# Changing a nanobody against YedF, one mutant at a time

The target is the putative sulfur carrier protein YedF from Salmonella typhi.

Target sequence: MKNIVPDYRLDMVGEPCPYPAVATLEAMPQLKKGEILEVVSDCPQSINNIPLDARNHGYTVLDIQQDGPTIRYLIQK

Starting nanobody, numbered sequentially along the chain: EVKLVESGGGLVQPGGSLRLSCAASGFTYSPKLMGWYRQTPGKQRDLVADIKKIGLTRYGDSVKGRFTISRDNTKNTVYLQMNSLKPEDTAVYYCAASTDYDDSNLYWGQGTQVTVSS

Predicted structure:
């Protein structure tokens, strides 16, 4: 149980795959080191794409929470 | 010369809505960061919301869920939709912009008054 407060939010609800993952990779360089991005997506394949892309670029996936069709990711730079 | 021009302020009843706009000119490229701050007399300017060029958003705790920031990069304009307004939201609202992705070096508008009173 951690109450992680993100610094920025990227809302990709309604966007088809793979655009939530593409936007996440574009966003992460815009954060300061240590800042946390909250990404929200409702495309099912994002559960695979977003964490994989984050790890491949050296970012830390702090949390993944699914609330119905919506998936929330916390990713640290 | 960089210029930020706010509009849309005014007097509104509690529970009401206002939409602020801020047009930026004089930047070579679209500002990487645009946002809104507010200030009451005798206090520092507080972050209300900011938004990066690709749509990353940040909100102050007191306005989350009630205010929505957006921007139109083709017009270099940032908007603040303020819903469910409370008397505590009464302040001068300032548009801000930066050529950096962070808020360490902001350009400021002149401010627009928002008053929430019955």
């Amino acid at each position: 149980m951690k109450n992680i407060v993100p610094d920025y939010r990227l809302d990709m609800v309604g966007e088809p795959c793979p655009y939530p993952a593409v936007a996440t990779l574009e966003a992460m360089p815009q954060l300061k080191k240590g800042e946390i991005l909250e990404v929200v997506s409702d495309c099912p394949q994002s559960i695979n794409n977003i964490p994989l892309d984050a790890r491949n670029h050296g970012y830390t996936v702090l949390d993944i929470q699914q609330d119905g069709p919506t998936i929330r990711y916390l990713i640290q730079k | 010369e960089v210029k930020l021009v706010e509009s849309g302020g005014g007097l509104v009843q509690p529970g009401g809505s206002l939409r602020l706009s801020c047009a930026a000119s004089g930047f070579t490229y679209s500002p990487k960061l645009m946002g809104w701050y507010r200030q009451t007399p005798g206090k520092q300017r507080d972050l209300v919301a900011d938004i990066k060029k690709i749509g990353l958003t940040r909100y102050g705790d007191s306005v989350k869920g009630r205010f929505t920031i957006s921007r139109d990069n083709t017009k270099n304009t940032v908007y603040l939709q303020m819903n469910s307004l409370k008397p505590e939201d009464t302040a001068v609202y300032y548009c801000a912009a930066s050529t950096d992705y962070d808020d360490s070096n902001l350009y400021w508008g002149q401010g627009t008054q928002v008053t929430v009173s019955s």

Every structure here is a prediction, and the effect of each change is likewise computed rather than measured.

## Y101→H

The binder's Y101, in CDR3, rests against Q30 in a target helix. With histidine in its place, the mutant scores above the starting design and becomes the best design so far. H101 still touches Q30 and adds a hydrogen bond, probably because its ring nitrogens are well placed to meet the glutamine's amide.

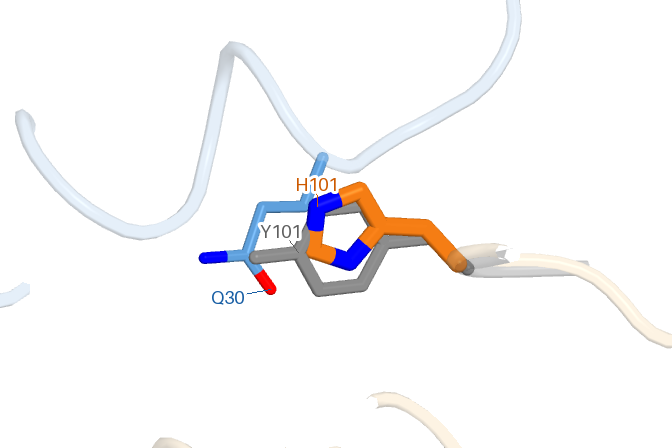
Y101→H beside target Q30, with the old side chain in gray, the new one in orange and the target in blue. Throughout, dashed lines are the polar contacts of just the one model drawn; the text goes by what most predictions agree on, which may be fewer bonds.

## L33→F + D50→M + I54→L

The binder's L33, in CDR1, grazes Y8 on a target strand. In CDR2, D50 hydrogen-bonds to that tyrosine, and I54 lies against the target's helical E26, A27 and Q30. This mutant scores far below the best design so far and is dropped. No reliable binding position emerges. Methionine cannot replace aspartate's bond to Y8, a plausible cause, although any of the changes could contribute.

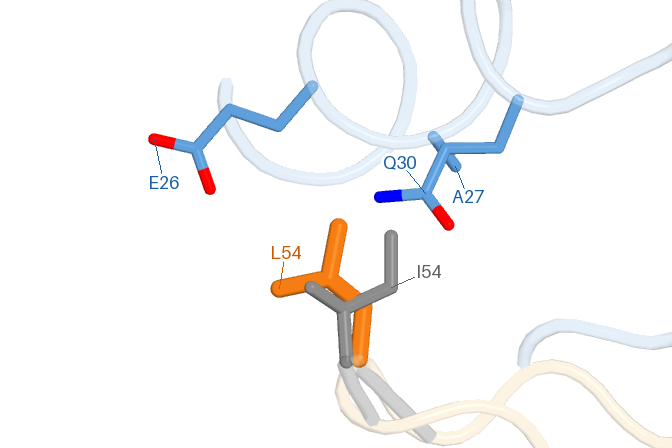
I54→L with target E26, A27 and Q30.

## I54→A

Alanine shortens the binder side chain that meets target E26, A27 and Q30. The mutant scores about level with the best design so far, so I54 stays. A54 only brushes target L10 and Q30, and binder H101 loses its hydrogen bond. Isoleucine's bulk appears dispensable.

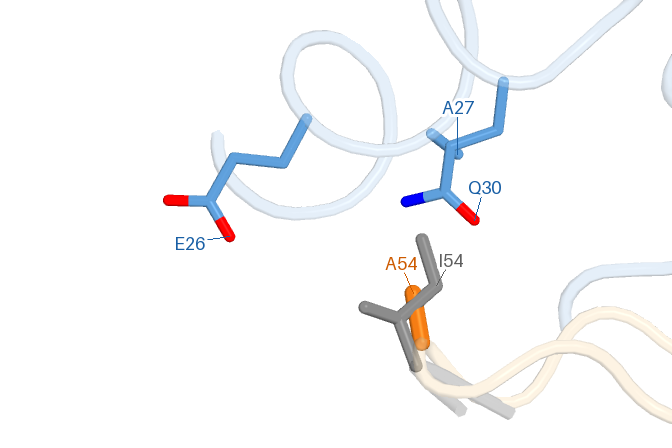
I54→A with target E26, A27 and Q30.

## K52→G

In CDR2, K52 lies against target Y8 and hydrogen-bonds to the backbone of target Q30. The glycine mutant scores far below the best design so far and is discarded. The model cannot place it with confidence. Glycine removes both the hydrocarbon stem and the amine, and may also loosen the loop.

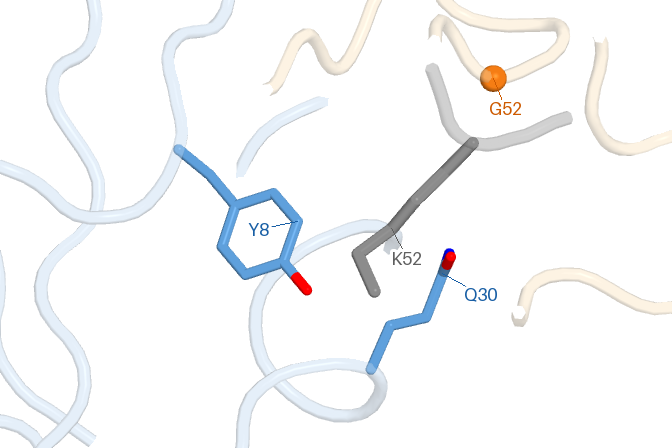
K52→G with target Y8 and Q30.

## H101→N

Asparagine replaces the binder histidine that touches and hydrogen-bonds to target Q30. It scores below the best design so far, and H101 remains. N101 keeps the contact without the bond, while binder I54 loses touch with target E26. Polarity alone seems insufficient here, and the ring's reach or shape may matter.

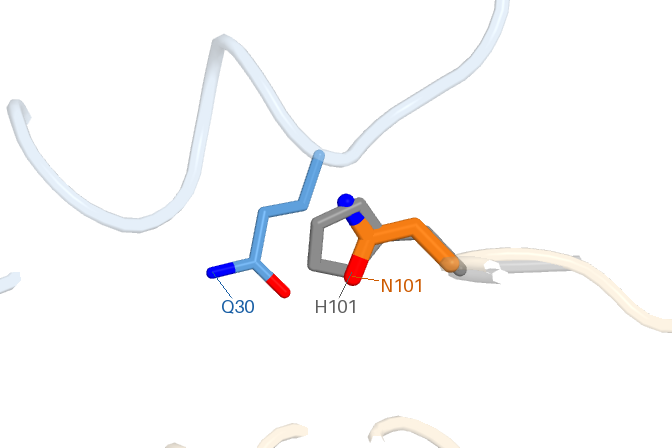
H101→N with target Q30.

## R58→F

R58, in CDR2, also leans on target Y8. Changed to phenylalanine, it yields a mutant that scores far below the best design so far and is not kept. The predicted arrangement becomes uncertain. An aromatic ring might seem a natural partner for tyrosine, but arginine's flexibility or charged tip probably supplies something it cannot.

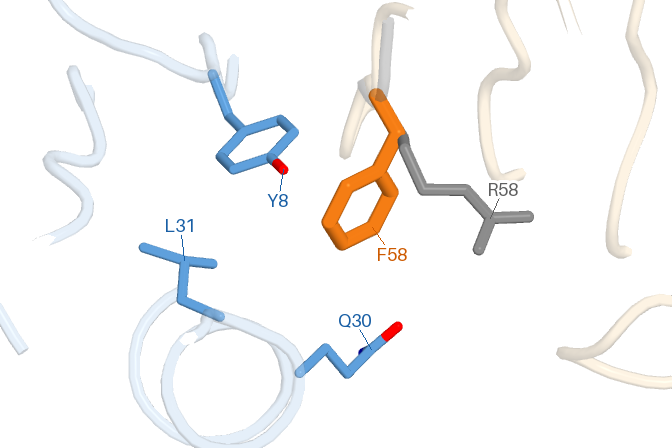
R58→F with target Y8, Q30 and L31, the old binder superimposed on the new pose.

## P31→A + I54→A + L56→A

The binder's P31, in CDR1, has no stable target contact. I54 meets the target helix, and L56, also in CDR2, sits against target Y8, L10, A27 and L37. Together the alanines score above the best design so far, and all are carried forward.

A54 touches target E26 and A27, and its backbone hydrogen-bonds to Q30, while A56 retains only Y8. Binder T57, already paired backbone to backbone with target R9, adds a side-chain bond to that backbone, and H101 loses its bond to Q30. Smaller side chains may let CDR2 settle closer, or removing proline may relax CDR1. The gain cannot be assigned to one change.

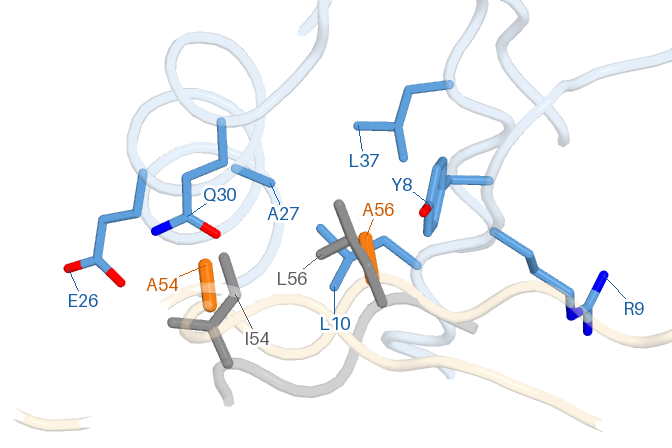
L56→A and I54→A with target Y8, R9, L10, E26, A27, Q30 and L37.

## A54→Q

The binder's A54 now touches target E26 and A27 and bonds to Q30 through its backbone. Glutamine here scores far below the best design so far, so alanine stays. Q54 touches E26 and bonds to Q30 through its side chain. Binder R58 also reaches target D7, and binder D103 forms a salt bridge with target K32. These additions may be poor compensation for a close backbone fit against the helix.

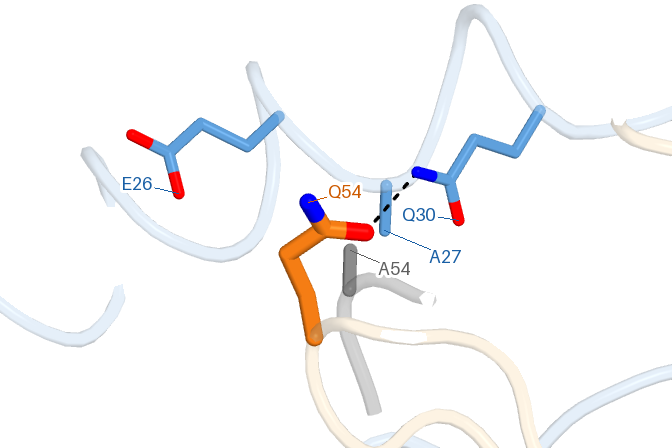
A54→Q with target E26, A27 and Q30.

## D102→Y

D102, in CDR3, rests against K32 in a target loop. The tyrosine mutant scores below the best design so far and is set aside. Y102 still touches K32, and binder D103 gains a salt bridge to it, but binder T57 loses its side-chain bond to target R9. The bulky ring may shift the binder enough to disturb CDR2.

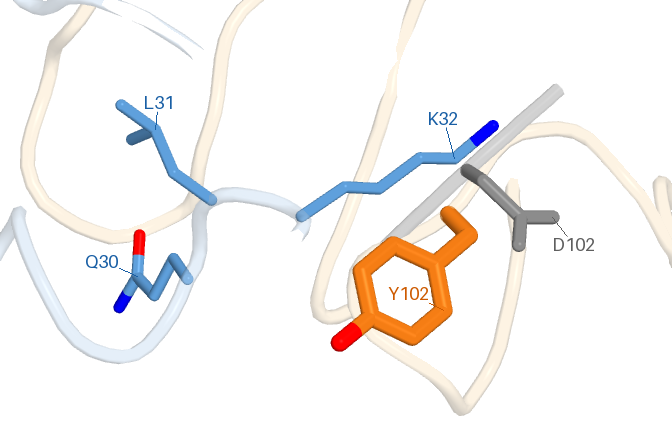
D102→Y with target Q30, L31 and K32.

## K53→D + S104→D + N105→D

In CDR2, K53 hydrogen-bonds to target Q30 through its backbone, whereas S104 and N105 in CDR3 make no lasting contact. Scoring slightly above the best design so far, this mutant takes its place. D53 bonds to Q30 through its side chain, D104 and D105 remain unengaged, and binder D102 leaves target K32. A carboxylate suits Q30's amide, and added negative charge may suit K32, but neither effect is tested alone.

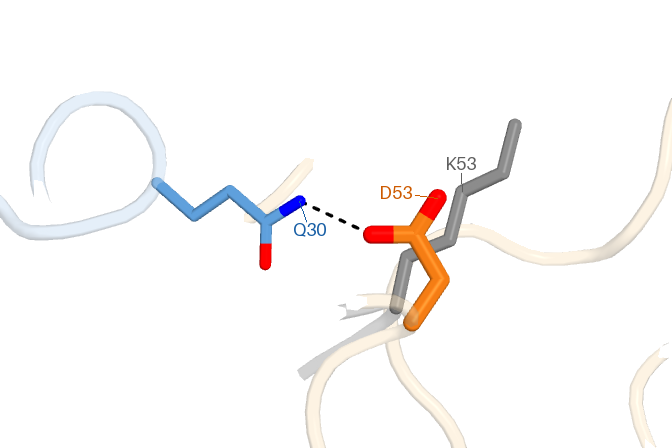
K53→D with target Q30.

## Y29→D

The binder's Y29, in CDR1, has no consistent partner on the target. Aspartate scores much the same as the best design so far and is not adopted. D29 finds no partner either, which probably explains the tie, although binder D102 returns to target K32.

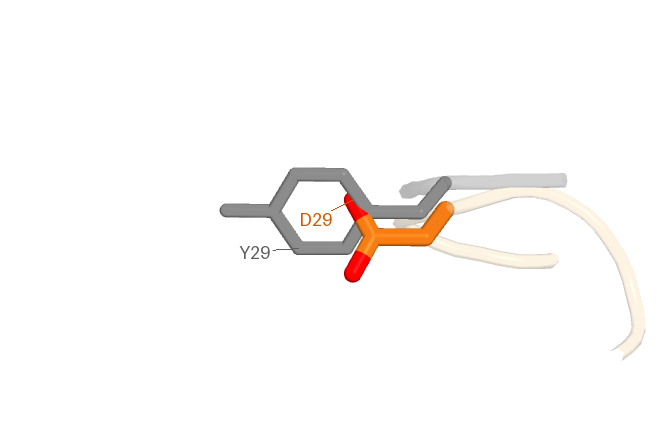
Y29→D, with no target residue near enough to draw.

## A56→L

The binder's A56 touches only target Y8. With leucine restored, the mutant scores slightly above the best design so far and is carried forward. L56 reaches target Y8, A27, L31 and L37, a largely hydrophobic patch spanning strands, helix and loop. Binder H101 regains its bond to Q30 and D102 its contact with K32, while A54 slips off E26 and A27. That trade may explain why covering the patch brings little gain.

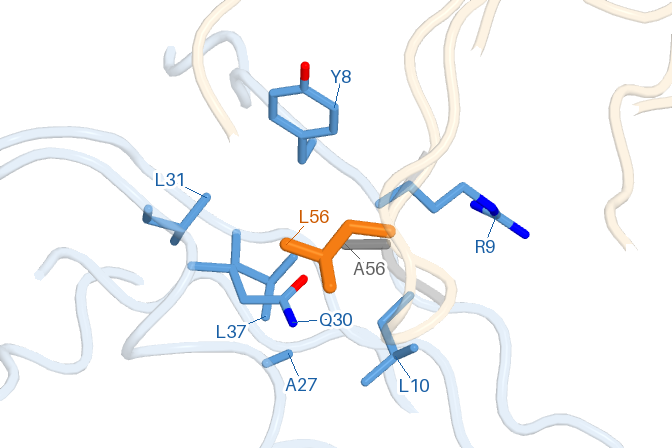
A56→L with target Y8, R9, L10, A27, Q30, L31 and L37.

## D102→Q

Glutamine removes the charge from binder D102, which lies against target K32. The mutant scores on a par with the best design so far, and D102 stays. Q102 keeps that contact and bonds to the backbone of target Q30, while binder D104 forms a salt bridge with K32. Charge at 102 appears optional, perhaps because neighboring aspartates can supply it.

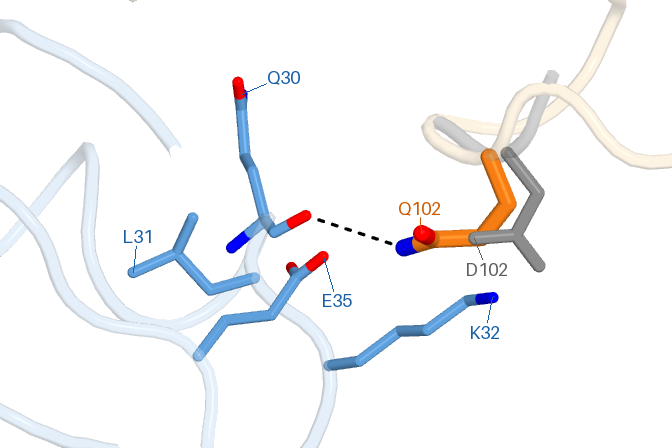
D102→Q with target Q30, L31, K32 and E35.

## A31→P + D53→L + A54→I

The binder's A31 has no stable contact, while D53's side chain and A54's backbone both bond to target Q30. This combination scores far below the best design so far and is rejected.

Neither P31 nor L53 holds a contact, and I54 lies against target E26, A27 and Q30 without a hydrogen bond. Binder L56 trades target L31 for L10, and binder R58 touches D7 but loses the hydrogen bond it has by now formed with Y8. The lost bonds probably outweigh the additions, including a salt bridge from binder D103 to target K32.

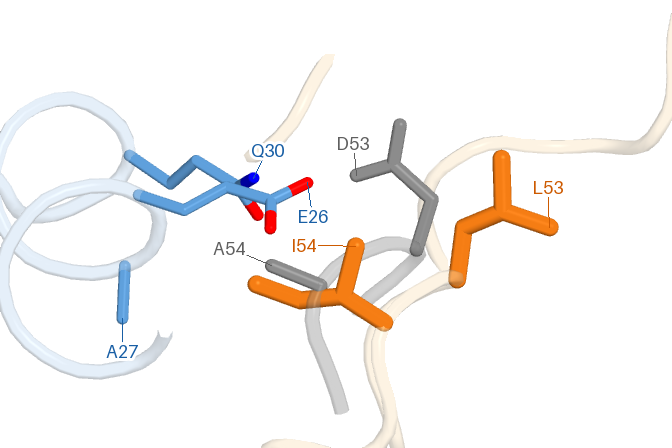
A54→I and D53→L with target E26, A27 and Q30.

## A31→P + D53→K + A54→I

The same binder positions, including both that bond to target Q30, now revert to their starting residues. The mutant scores far below the best design so far, which stands. P31 and K53 make no lasting contact, I54 lies along the helix, L56 swaps L31 for L10, and R58 loses its bond to Y8. Salt bridges from binder D103 and D104 to target K32 do not rescue it.

Because lysine at 53 served in earlier designs, suspicion falls on P31 and I54, though neither is isolated here.

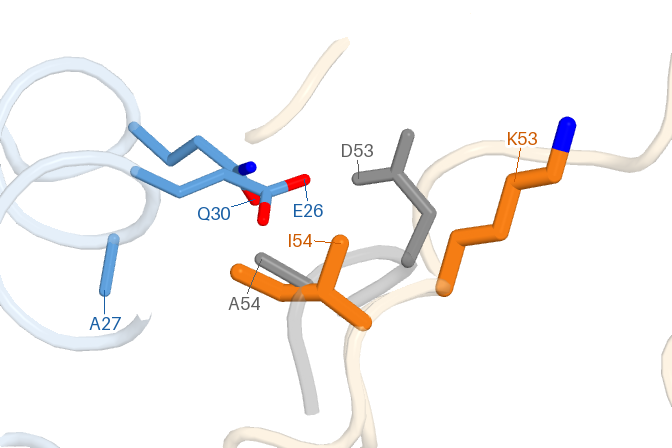
A54→I and D53→K with target E26, A27 and Q30.

## D50→F + R58→V + D102→A

The binder's D50 and R58 both touch and hydrogen-bond to target Y8, and D102 meets target K32. With these residues made nonpolar, the mutant scores far below the best design so far and is abandoned. Its placement is unreliable, plausibly because neither phenylalanine nor valine can replace the bonds to Y8.

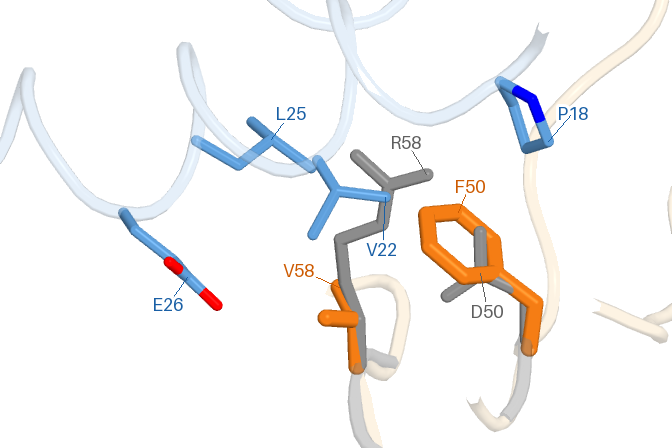
D50→F and R58→V with target P18, V22, L25 and E26, the old binder superimposed on the new pose.

## Y29→D + L56→A + T99→D

The binder's Y29 and T99, the latter in CDR3, lack stable contacts, while L56 covers target Y8, A27, L31 and L37. The mutant scores about even with the best design so far and is not taken forward. Neither aspartate engages the target, A56 keeps only Y8, and binder D102 leaves K32. Binder A54 regains target E26 and A27, which may offset the loss of leucine.

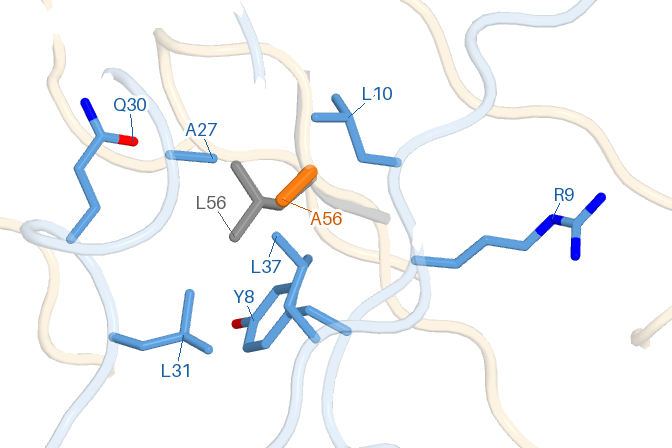
L56→A with target Y8, R9, L10, A27, Q30, L31 and L37.

## What the predictions favor against YedF

The best design overall carries P31→A + K53→D + I54→A + Y101→H + S104→D + N105→D. It scores far above the start, and its interface is predicted with confidence.

Final sequence: EVKLVESGGGLVQPGGSLRLSCAASGFTYSAKLMGWYRQTPGKQRDLVADIKDAGLTRYGDSVKGRFTISRDNTKNTVYLQMNSLKPEDTAVYYCAASTDHDDDDLYWGQGTQVTVSS

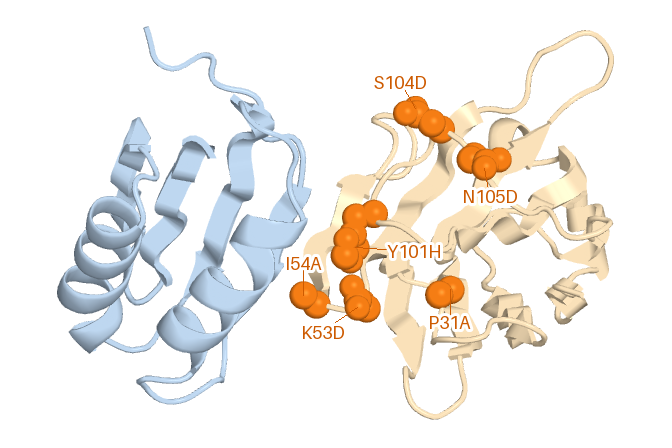
The final complex, with the target in pale blue, the binder in pale orange and side chains that differ from the start as orange spheres.

CDR2 carries most of the modelled interface, centered on target Y8 and Q30. The predictions favor surrounding Y8 with the binder's D50, K52 and R58, charged side chains that both pack and hydrogen-bond, while T57 pairs with the backbone of target R9.

At the target helix, they favor hydrogen-bond partners for Q30, namely binder D53 and H101, and a small alanine at 54, whose benefit appears only alongside alanine at 31. Leucine at binder position 56 has at most a slight edge over alanine. Beside target K32, aspartate or glutamine serves at 102.

The predictions argue against nonpolar replacements at binder positions 50 and 58, though 50 is never changed alone. They also disfavor glycine at 52, glutamine at 54, restoring P31 and I54 together, asparagine at 101 and tyrosine at 102. Extra salt bridges to target K32 do not appear to make up for a disturbed CDR2 fit.